Engineer: The target is a bacterial DUF4440 domain-containing protein, and the binder is a nanobody of 122 residues. Residues are numbered sequentially along each chain.

Target sequence: MKPAASPEDLHKLFVEALNLGDVDALVALYAFDGFLMARSGPARGIRAIRKALSEYVAMKPTIQLTTRRVVQAGDTALLLADWRFHGTTSDGGNVSTSGTSIEVARRQPDGSWCYLIDLPNGLD

Starting nanobody: QVQLQESGGGSVQAGGSLTLSCAASGYTFSTIYIGWFRQAPGKENEGVAAIYSAGGGTTYADSVKGRFTISRDNAKDTVYLRMNSLKPEDTAIYYCASFDYDPSTRKVSWYWGQGTQVTVSS

Modelled complex:
């Protein structure tokens, strides 16, 4: 997995990692002190985020994502995207959902970008 | 295969200082960072500080900025967390972890230590 060279690379890398079911690559896109508002509830920190992402990966998902806006101020960026998610529950049921995400990204000391705050459903 | 072992935990009174060590064995040049994480009873695991292999850059959680310092001694393959001005809220099990990237397989890996207890009494 390639480090995110720009804030918008985070969306591309997230899509690649999720569609491959690569939980470690997904977790690596988050700050060590990051926050994810997962479907199962708030997840703060790498271990909680890993647990939440593992639940998504267990659905053998596919995601399509279109970046709508990136606003960068120094080492901080705001990202908005529209996404569509398809997956299968453990009992064979279909999941097909969509939404608009809002993320705050932070530039790390090595120059790569990571998610500090990830709200997959924005303000909804 | 990377193995991490924490040491240096213990009991100290509020306002005191303590230094944790994280000895790495099996260390490879594929490590991106080594970080400290902590787990307090009834709370989520939280990141405390990280030190990056490239350039030696550091980053800190807001709750510990100005009080904690992460550093590395490459000759000893050891990462340190110097904790000053300790508060009862810093009481937790502290874990070190490495975030590694293997370019041949394009896989990331996380290696965790077993943890060391820090107790800060008022």

Engineer: Where does the nanobody sit?

Analyst: On a patch built from the target's N-terminal loop (M1, K2, P3), helix residues D24, A25, A28, I46, R47 and R50, the strand around R44, and loop residues F32, P109 and D110. It mixes greasy surface with charge. In the starting design, CDR2 residues Y52 and T59 meet Q108 to D110 and F32, while CDR3 covers M1, D24 and the helices. Structures and binding effects alike are computed: plausible estimates from a model, not measurements.

Engineer: The first trial combines Y52W/T59A in CDR2 with W110D in CDR3. Is it true that this would leave binding to the target unaffected?

Analyst: No, predicted binding would rise, and by a wide margin. W52 loses Y52's H-bond to the target's Q108 but still covers Q108, P109 and D110, and adds F32. A59 stays against F32. W110 had rested on V27 and I46; D110 instead forms a salt bridge with R50, though it sits near the like-charged D24. The new charge pairing may help, but the three substitutions aren't separated. All three enter the reference.

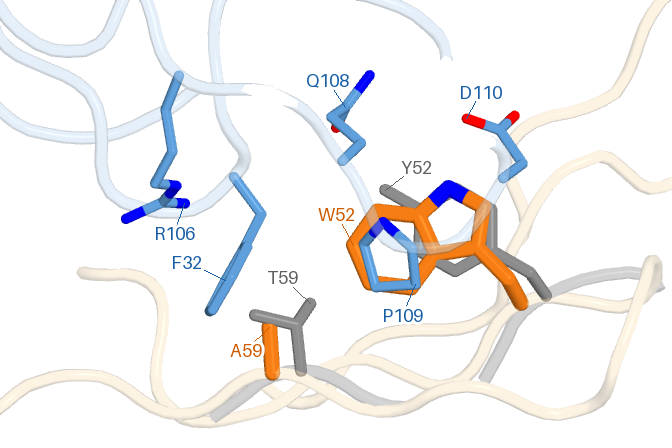
Close-up of Y52W and T59A, old side chains gray and new ones orange, with the target's F32, R106, Q108, P109 and D110 in blue. Only one of the repeated predictions is pictured each time, with dashes for its possible hydrogen bonds; the text goes by what most predictions agree on, which may be fewer bonds.

Engineer: Next is V108W, in CDR3. Is it likely to strengthen binding?

Analyst: Yes, likely; the predicted gain is plain. V108 touches only the target's D24 and A28. W108 keeps both, reaches P3 and A25, and makes an H-bond to the backbone of M1. Tryptophan offers both a broad surface and a polar group, which probably suits this spot. W108 joins the reference.

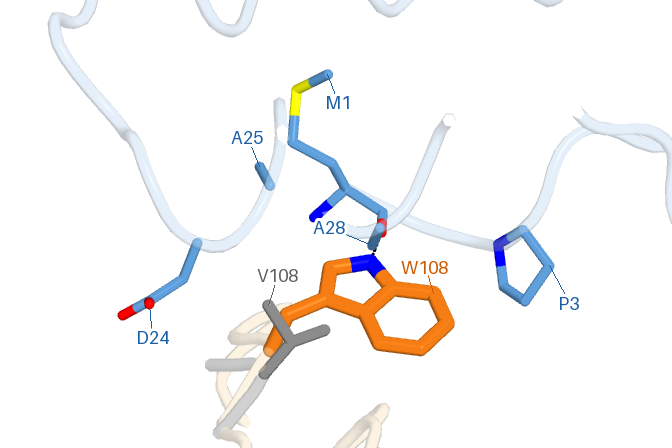
Close-up of V108W with the target's M1, P3, D24, A25 and A28.

Engineer: What verdict would you give T58F/W108L/D110Y for binding the target?

Analyst: Unfavourable; predicted binding goes down. F58, in CDR2, only grazes P109, just as T58 does. L108 keeps A28 but loses the H-bond to M1's backbone and the contacts with P3, D24 and A25. Y110 lies against V27 and I46, giving up the salt bridge with R50. Lost polar contacts are a likely cause, though the trial can't apportion blame. The reference stands.

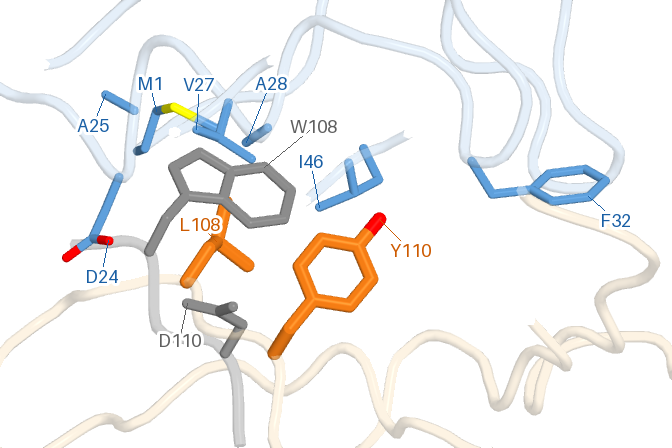
Close-up of W108L and D110Y with the target's M1, D24, A25, V27, A28, F32 and I46.

Engineer: Is the interaction with the target likely to be reinforced by S53A, in CDR2?

Analyst: No, it is likely left as is, by the prediction. Neither S53 nor A53 has a lasting contact with the target, so losing one small hydroxyl should matter little. The reference keeps S53.

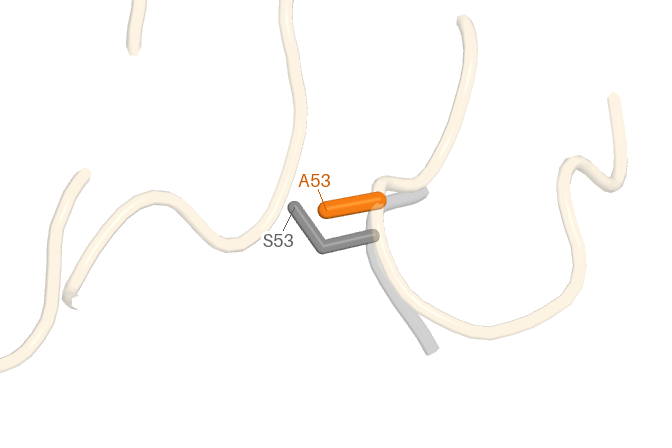
Close-up of S53A, with no target residue close enough to be drawn.

Engineer: D110V tests that CDR3 position alone. Is it true that it would leave binding unaffected?

Analyst: No, predicted binding would drop. D110 pairs with the target's R50; V110 rests on D24 instead. Valine has no charge to offer the arginine, which probably explains the loss. D110 stays.

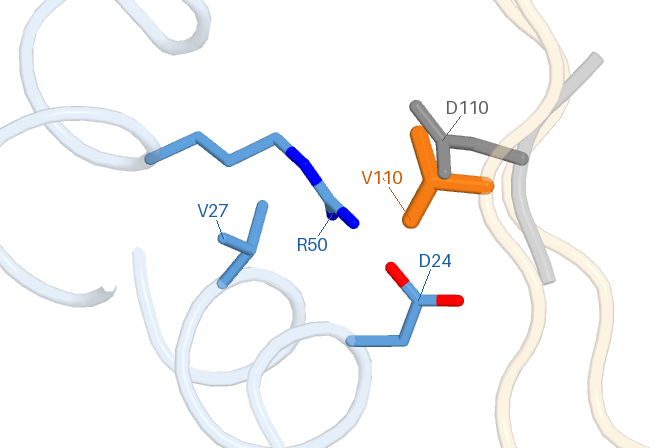
Close-up of D110V with the target's D24, V27 and R50.

Engineer: Is S30N/R106E, one substitution in CDR1 and one in CDR3, likely to strengthen binding?

Analyst: Yes, likely, and the predicted gain is again plain. The contacts don't account for it, though. Residue 30 touches nothing on the target before or after. Residue 106 keeps its backbone-to-backbone H-bond with M1 either way, and Y101 even loses an H-bond to K2's backbone. An acid may simply sit more comfortably than an arginine near the positive K2. Both substitutions enter the reference, without separate credit.

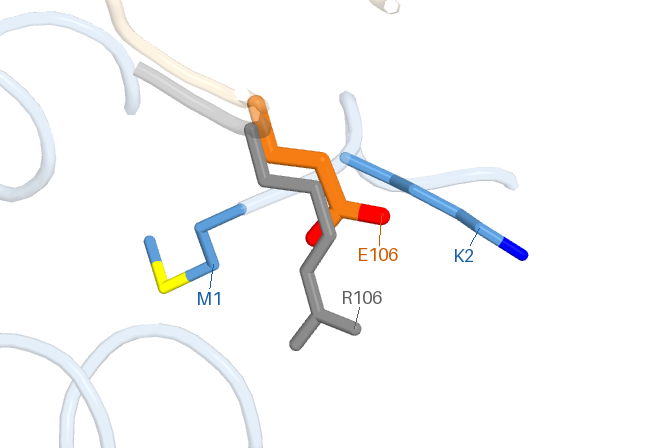
Close-up of R106E with the target's M1 and K2.

Engineer: What verdict would you give E106M/W108M, both in CDR3?

Analyst: Unfavourable; predicted binding goes down. M106 keeps the backbone H-bond with M1. M108 still touches D24 and A28 but loses P3, A25 and the side-chain H-bond to M1's backbone, and neighbouring Y101 comes away from K2 and P3. Methionine is a poor stand-in for tryptophan's polar contact, but swapping out E106 could also contribute. The reference is unchanged.

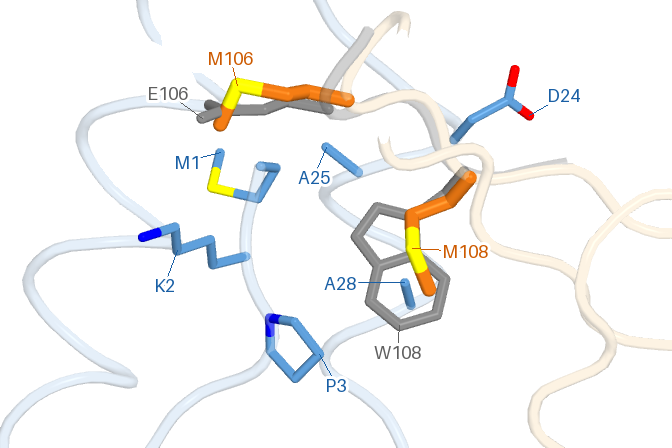
Close-up of W108M and E106M with the target's M1, K2, P3, D24, A25 and A28.

Engineer: Is the interaction likely to be reinforced by F99L/K107R/D110S, all in CDR3?

Analyst: No, likely left as is; predicted binding is about the same. L99 shifts from I46 to A28. K107's faint contact with M1 disappears, while E106 gains one there. S110 only skims D24 and R50, so the salt bridge is gone. Serine is at least polar, unlike valine, which may make it easier to tolerate here. The reference holds.

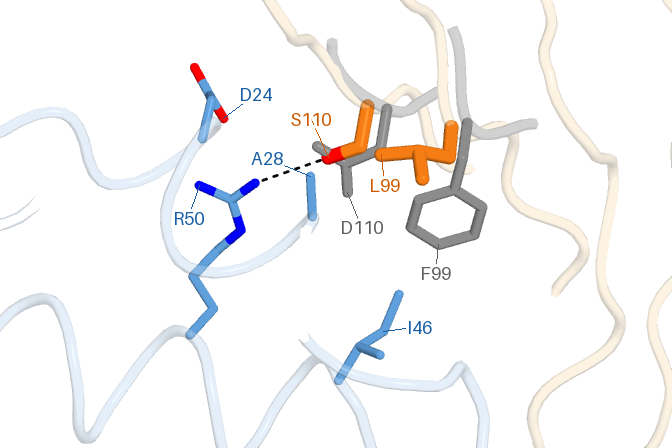
Close-up of D110S and F99L with the target's D24, A28, I46 and R50.

Engineer: Is it true that W108N alone would leave binding unaffected?

Analyst: Yes, essentially unaffected, as predicted. N108 loses P3, and Y101 loses K2 and P3, but N108 keeps D24, A25, A28 and the H-bond to M1's backbone. That retained polar contact may matter more than the ring itself. W108 remains in the reference.

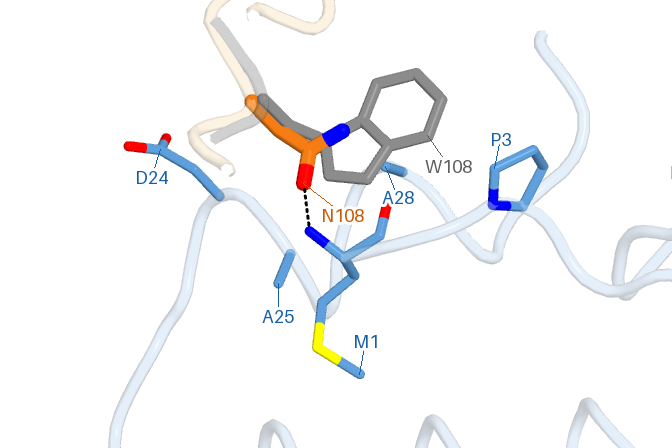
Close-up of W108N with the target's M1, P3, D24, A25 and A28.

Engineer: Is A50F/W108H/D110W, spanning CDR2 and CDR3, likely to strengthen binding?

Analyst: No, it probably weakens it, with a large predicted drop. F50 still meets the target's F32, as A50 does, but Y33 loses that residue. H108 retains only A28, and W110 trades the R50 salt bridge for I46. Y101 also leaves M1. The added bulk may be displacing neighbours, but no single substitution can be blamed. The reference stays put.

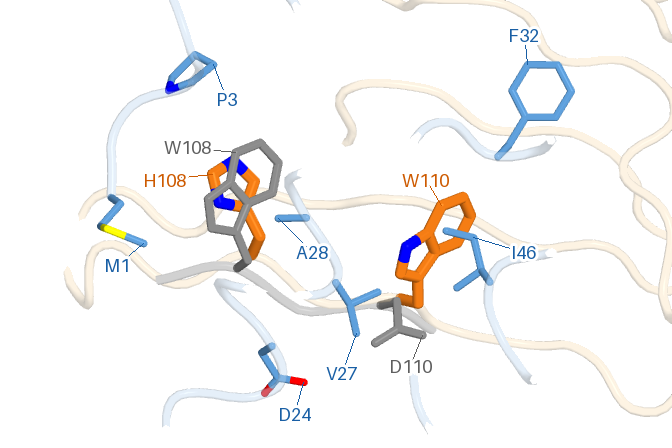
Close-up of W108H and D110W with the target's M1, P3, D24, V27, A28, F32 and I46.

Engineer: What verdict would you give Y101L, in CDR3?

Analyst: Neutral; predicted binding is flat. Y101 spreads over M1, K2 and P3, whereas L101 holds only P3, with E106 picking up M1. Leucine is still nonpolar, which may be enough beside the proline. Y101 is kept.

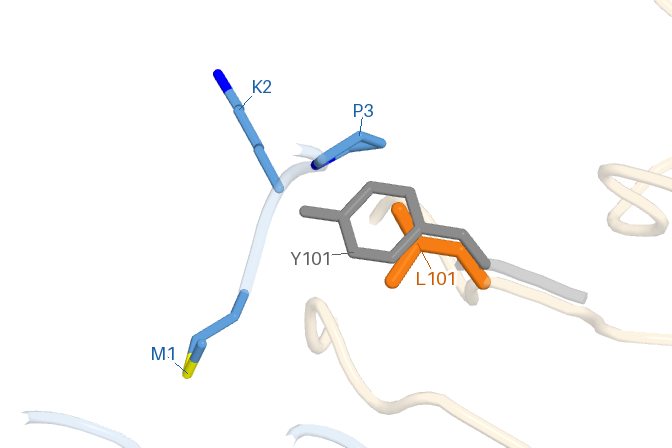
Close-up of Y101L with the target's M1, K2 and P3.

Engineer: Is the interaction likely to be reinforced by A50F/A59L, both in CDR2?

Analyst: No, likely undermined, and by a large predicted margin. Both alanines rest on the target's F32 in the reference. With the larger pair, the model settles on no dependable arrangement, so new contacts can't be read. Crowding around F32 is a reasonable suspicion, shared between the two. Both alanines stay.

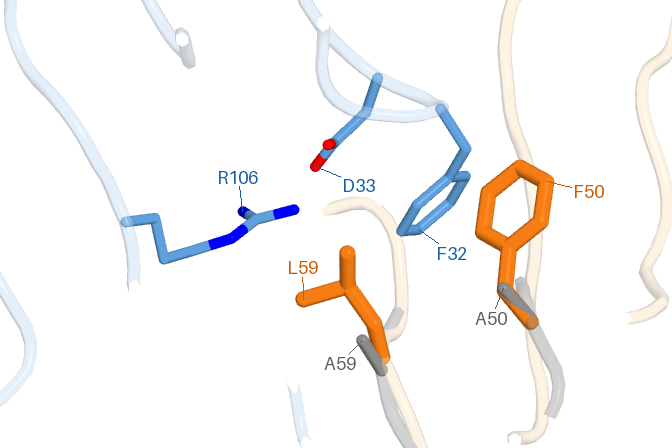
Close-up of A59L and A50F, laid onto the earlier design's pose, with the target's F32, D33 and R106.

Engineer: Is it true that Y33P/G57A/D110E, one each in CDR1, CDR2 and CDR3, would leave binding unaffected?

Analyst: No, predicted binding would drop sharply. P33 loses Y33's contact with F32, A57 gains a firmer one with P109, and E110 keeps the salt bridge with R50. Losing the aromatic ring that met F32 is a plausible cause, but the trial doesn't isolate it. The reference is retained.

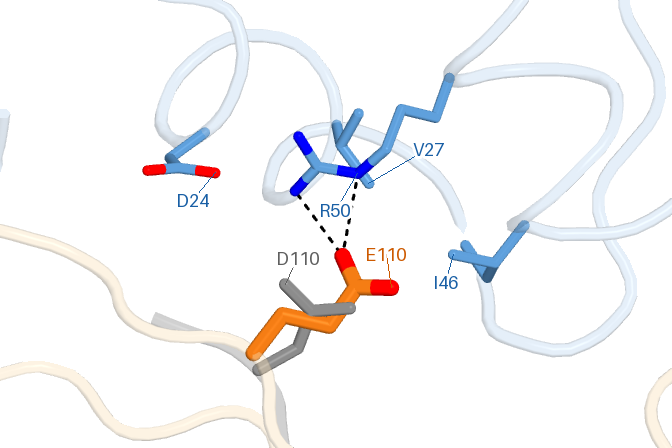
Close-up of D110E with the target's D24, V27, I46 and R50.

Engineer: Then D110E by itself: is it likely to strengthen binding?

Analyst: No, probably neutral. E110 keeps both the negative charge and the salt bridge with R50, and lies along that arginine too. Like charge for like charge plausibly explains the flat prediction. It also points suspicion for the previous trial towards Y33P or G57A. D110 remains.

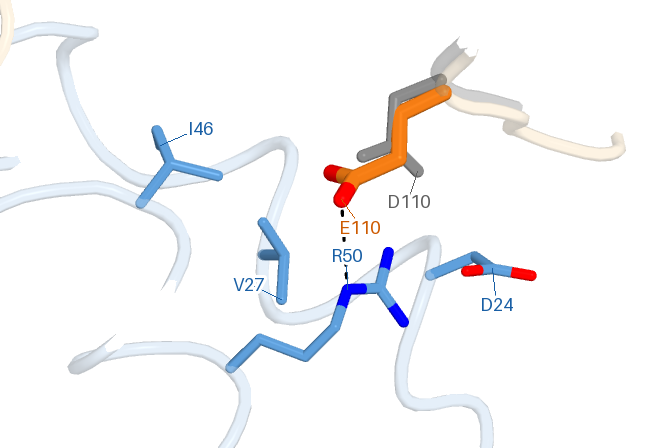
Close-up of D110E alone, with the target's D24, V27, I46 and R50.

Engineer: What verdict would you give G57I/F99L/Y101Q, the first in CDR2 and the others in CDR3?

Analyst: Unfavourable; predicted binding goes down a long way. I57 rests on P109, which G57 only brushes. L99 loses I46 and finds no lasting replacement. Q101 gives up its cover of K2 and P3 for an H-bond to M1's backbone. W52 gains F32 and E106 gains M1, yet neither rescues the result. Less nonpolar cover from CDR3 may contribute; the blame stays shared. The reference is unchanged.

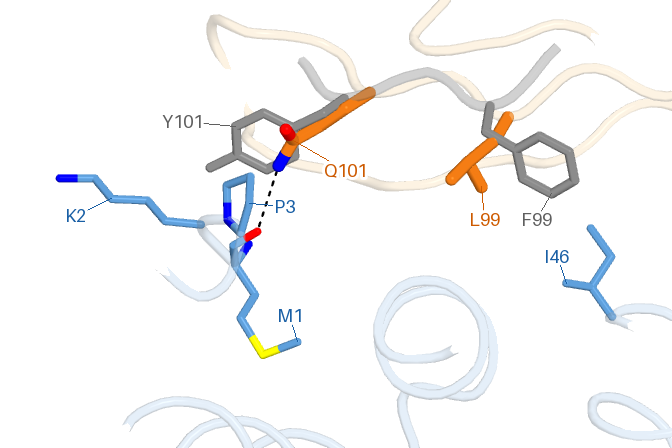
Close-up of Y101Q and F99L with the target's M1, K2, P3 and I46.

Engineer: Is the interaction likely to be reinforced by F99W/Y101H/E106D, all in CDR3?

Analyst: No, likely undermined, on the prediction. W99 moves from I46 to V27 and A28. H101 makes an H-bond to M1's backbone but loses K2 and P3. D106 keeps the backbone H-bond with M1 and touches that residue as well. The more polar histidine may cover the loop less well, but the three changes can't be untangled. The reference holds.

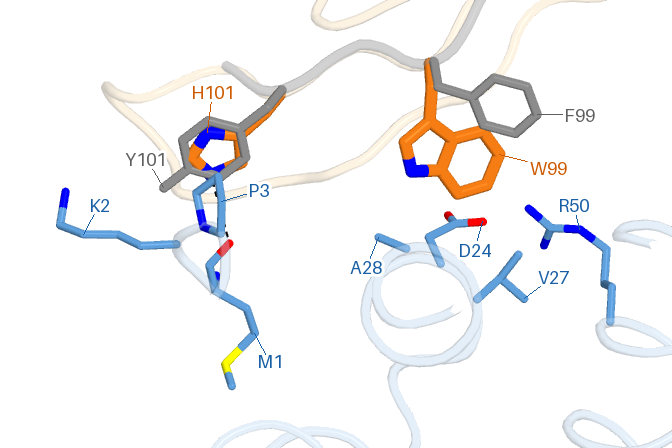
Close-up of Y101H and F99W with the target's M1, K2, P3, D24, V27, A28 and R50.

Engineer: Is it true that G57Y/Y101L, joining CDR2 and CDR3, would leave binding unaffected?

Analyst: No, predicted binding would drop heavily. The model finds no trustworthy placement, so the contacts can't be compared. Y101L is flat on its own, so G57Y is the likelier culprit, perhaps because a large ring replaces the smallest residue. The reference keeps G57 and Y101.

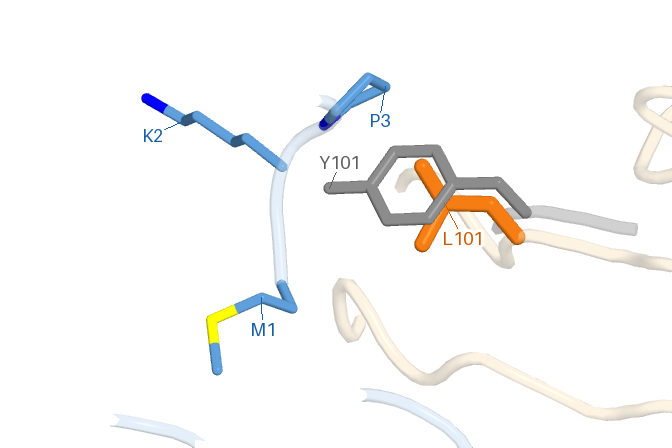
Close-up of Y101L with the target's M1, K2 and P3.

Engineer: Which design finishes as the overall best?

Analyst: The one carrying Y52W/T59A/W110D, V108W and S30N/R106E. Its predicted binding is far better than the starting design's, and its modelled interface is confident.

Final design: QVQLQESGGGSVQAGGSLTLSCAASGYTFNTIYIGWFRQAPGKENEGVAAIWSAGGGTAYADSVKGRFTISRDNAKDTVYLRMNSLKPEDTAIYYCASFDYDPSTEKWSDYWGQGTQVTVSS

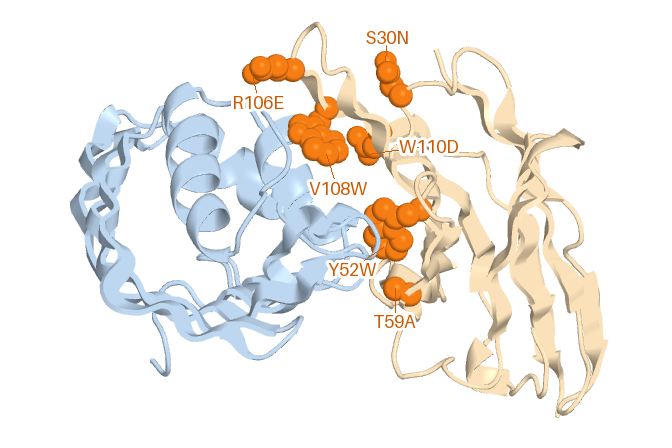
The whole final complex, target pale blue and binder pale orange, with side chains that differ from the start as orange spheres.

Engineer: What does this target want from a binder?

Analyst: The predictions favor an acid at 110, facing R50: glutamate matches aspartate, valine alone costs binding, and serine is tolerated alongside two other changes. At 108, they favor a side chain that can H-bond to M1's backbone. Tryptophan and asparagine both do so, while leucine, methionine and histidine lose that contact in trials that fall, always with other changes present. E106 is worth keeping, though its benefit is never isolated. At 101, tyrosine or leucine serves; glutamine and histidine appear only in weaker combinations.

Around F32, the predictions favor Y33 with small alanines at 50 and 59, and W52 covering the neighbouring Q108 to D110. Avoid bulk at 50 and 59, and keep G57, since every combination replacing it falls sharply. Those cautions remain provisional, because none of these CDR2 changes is tested alone.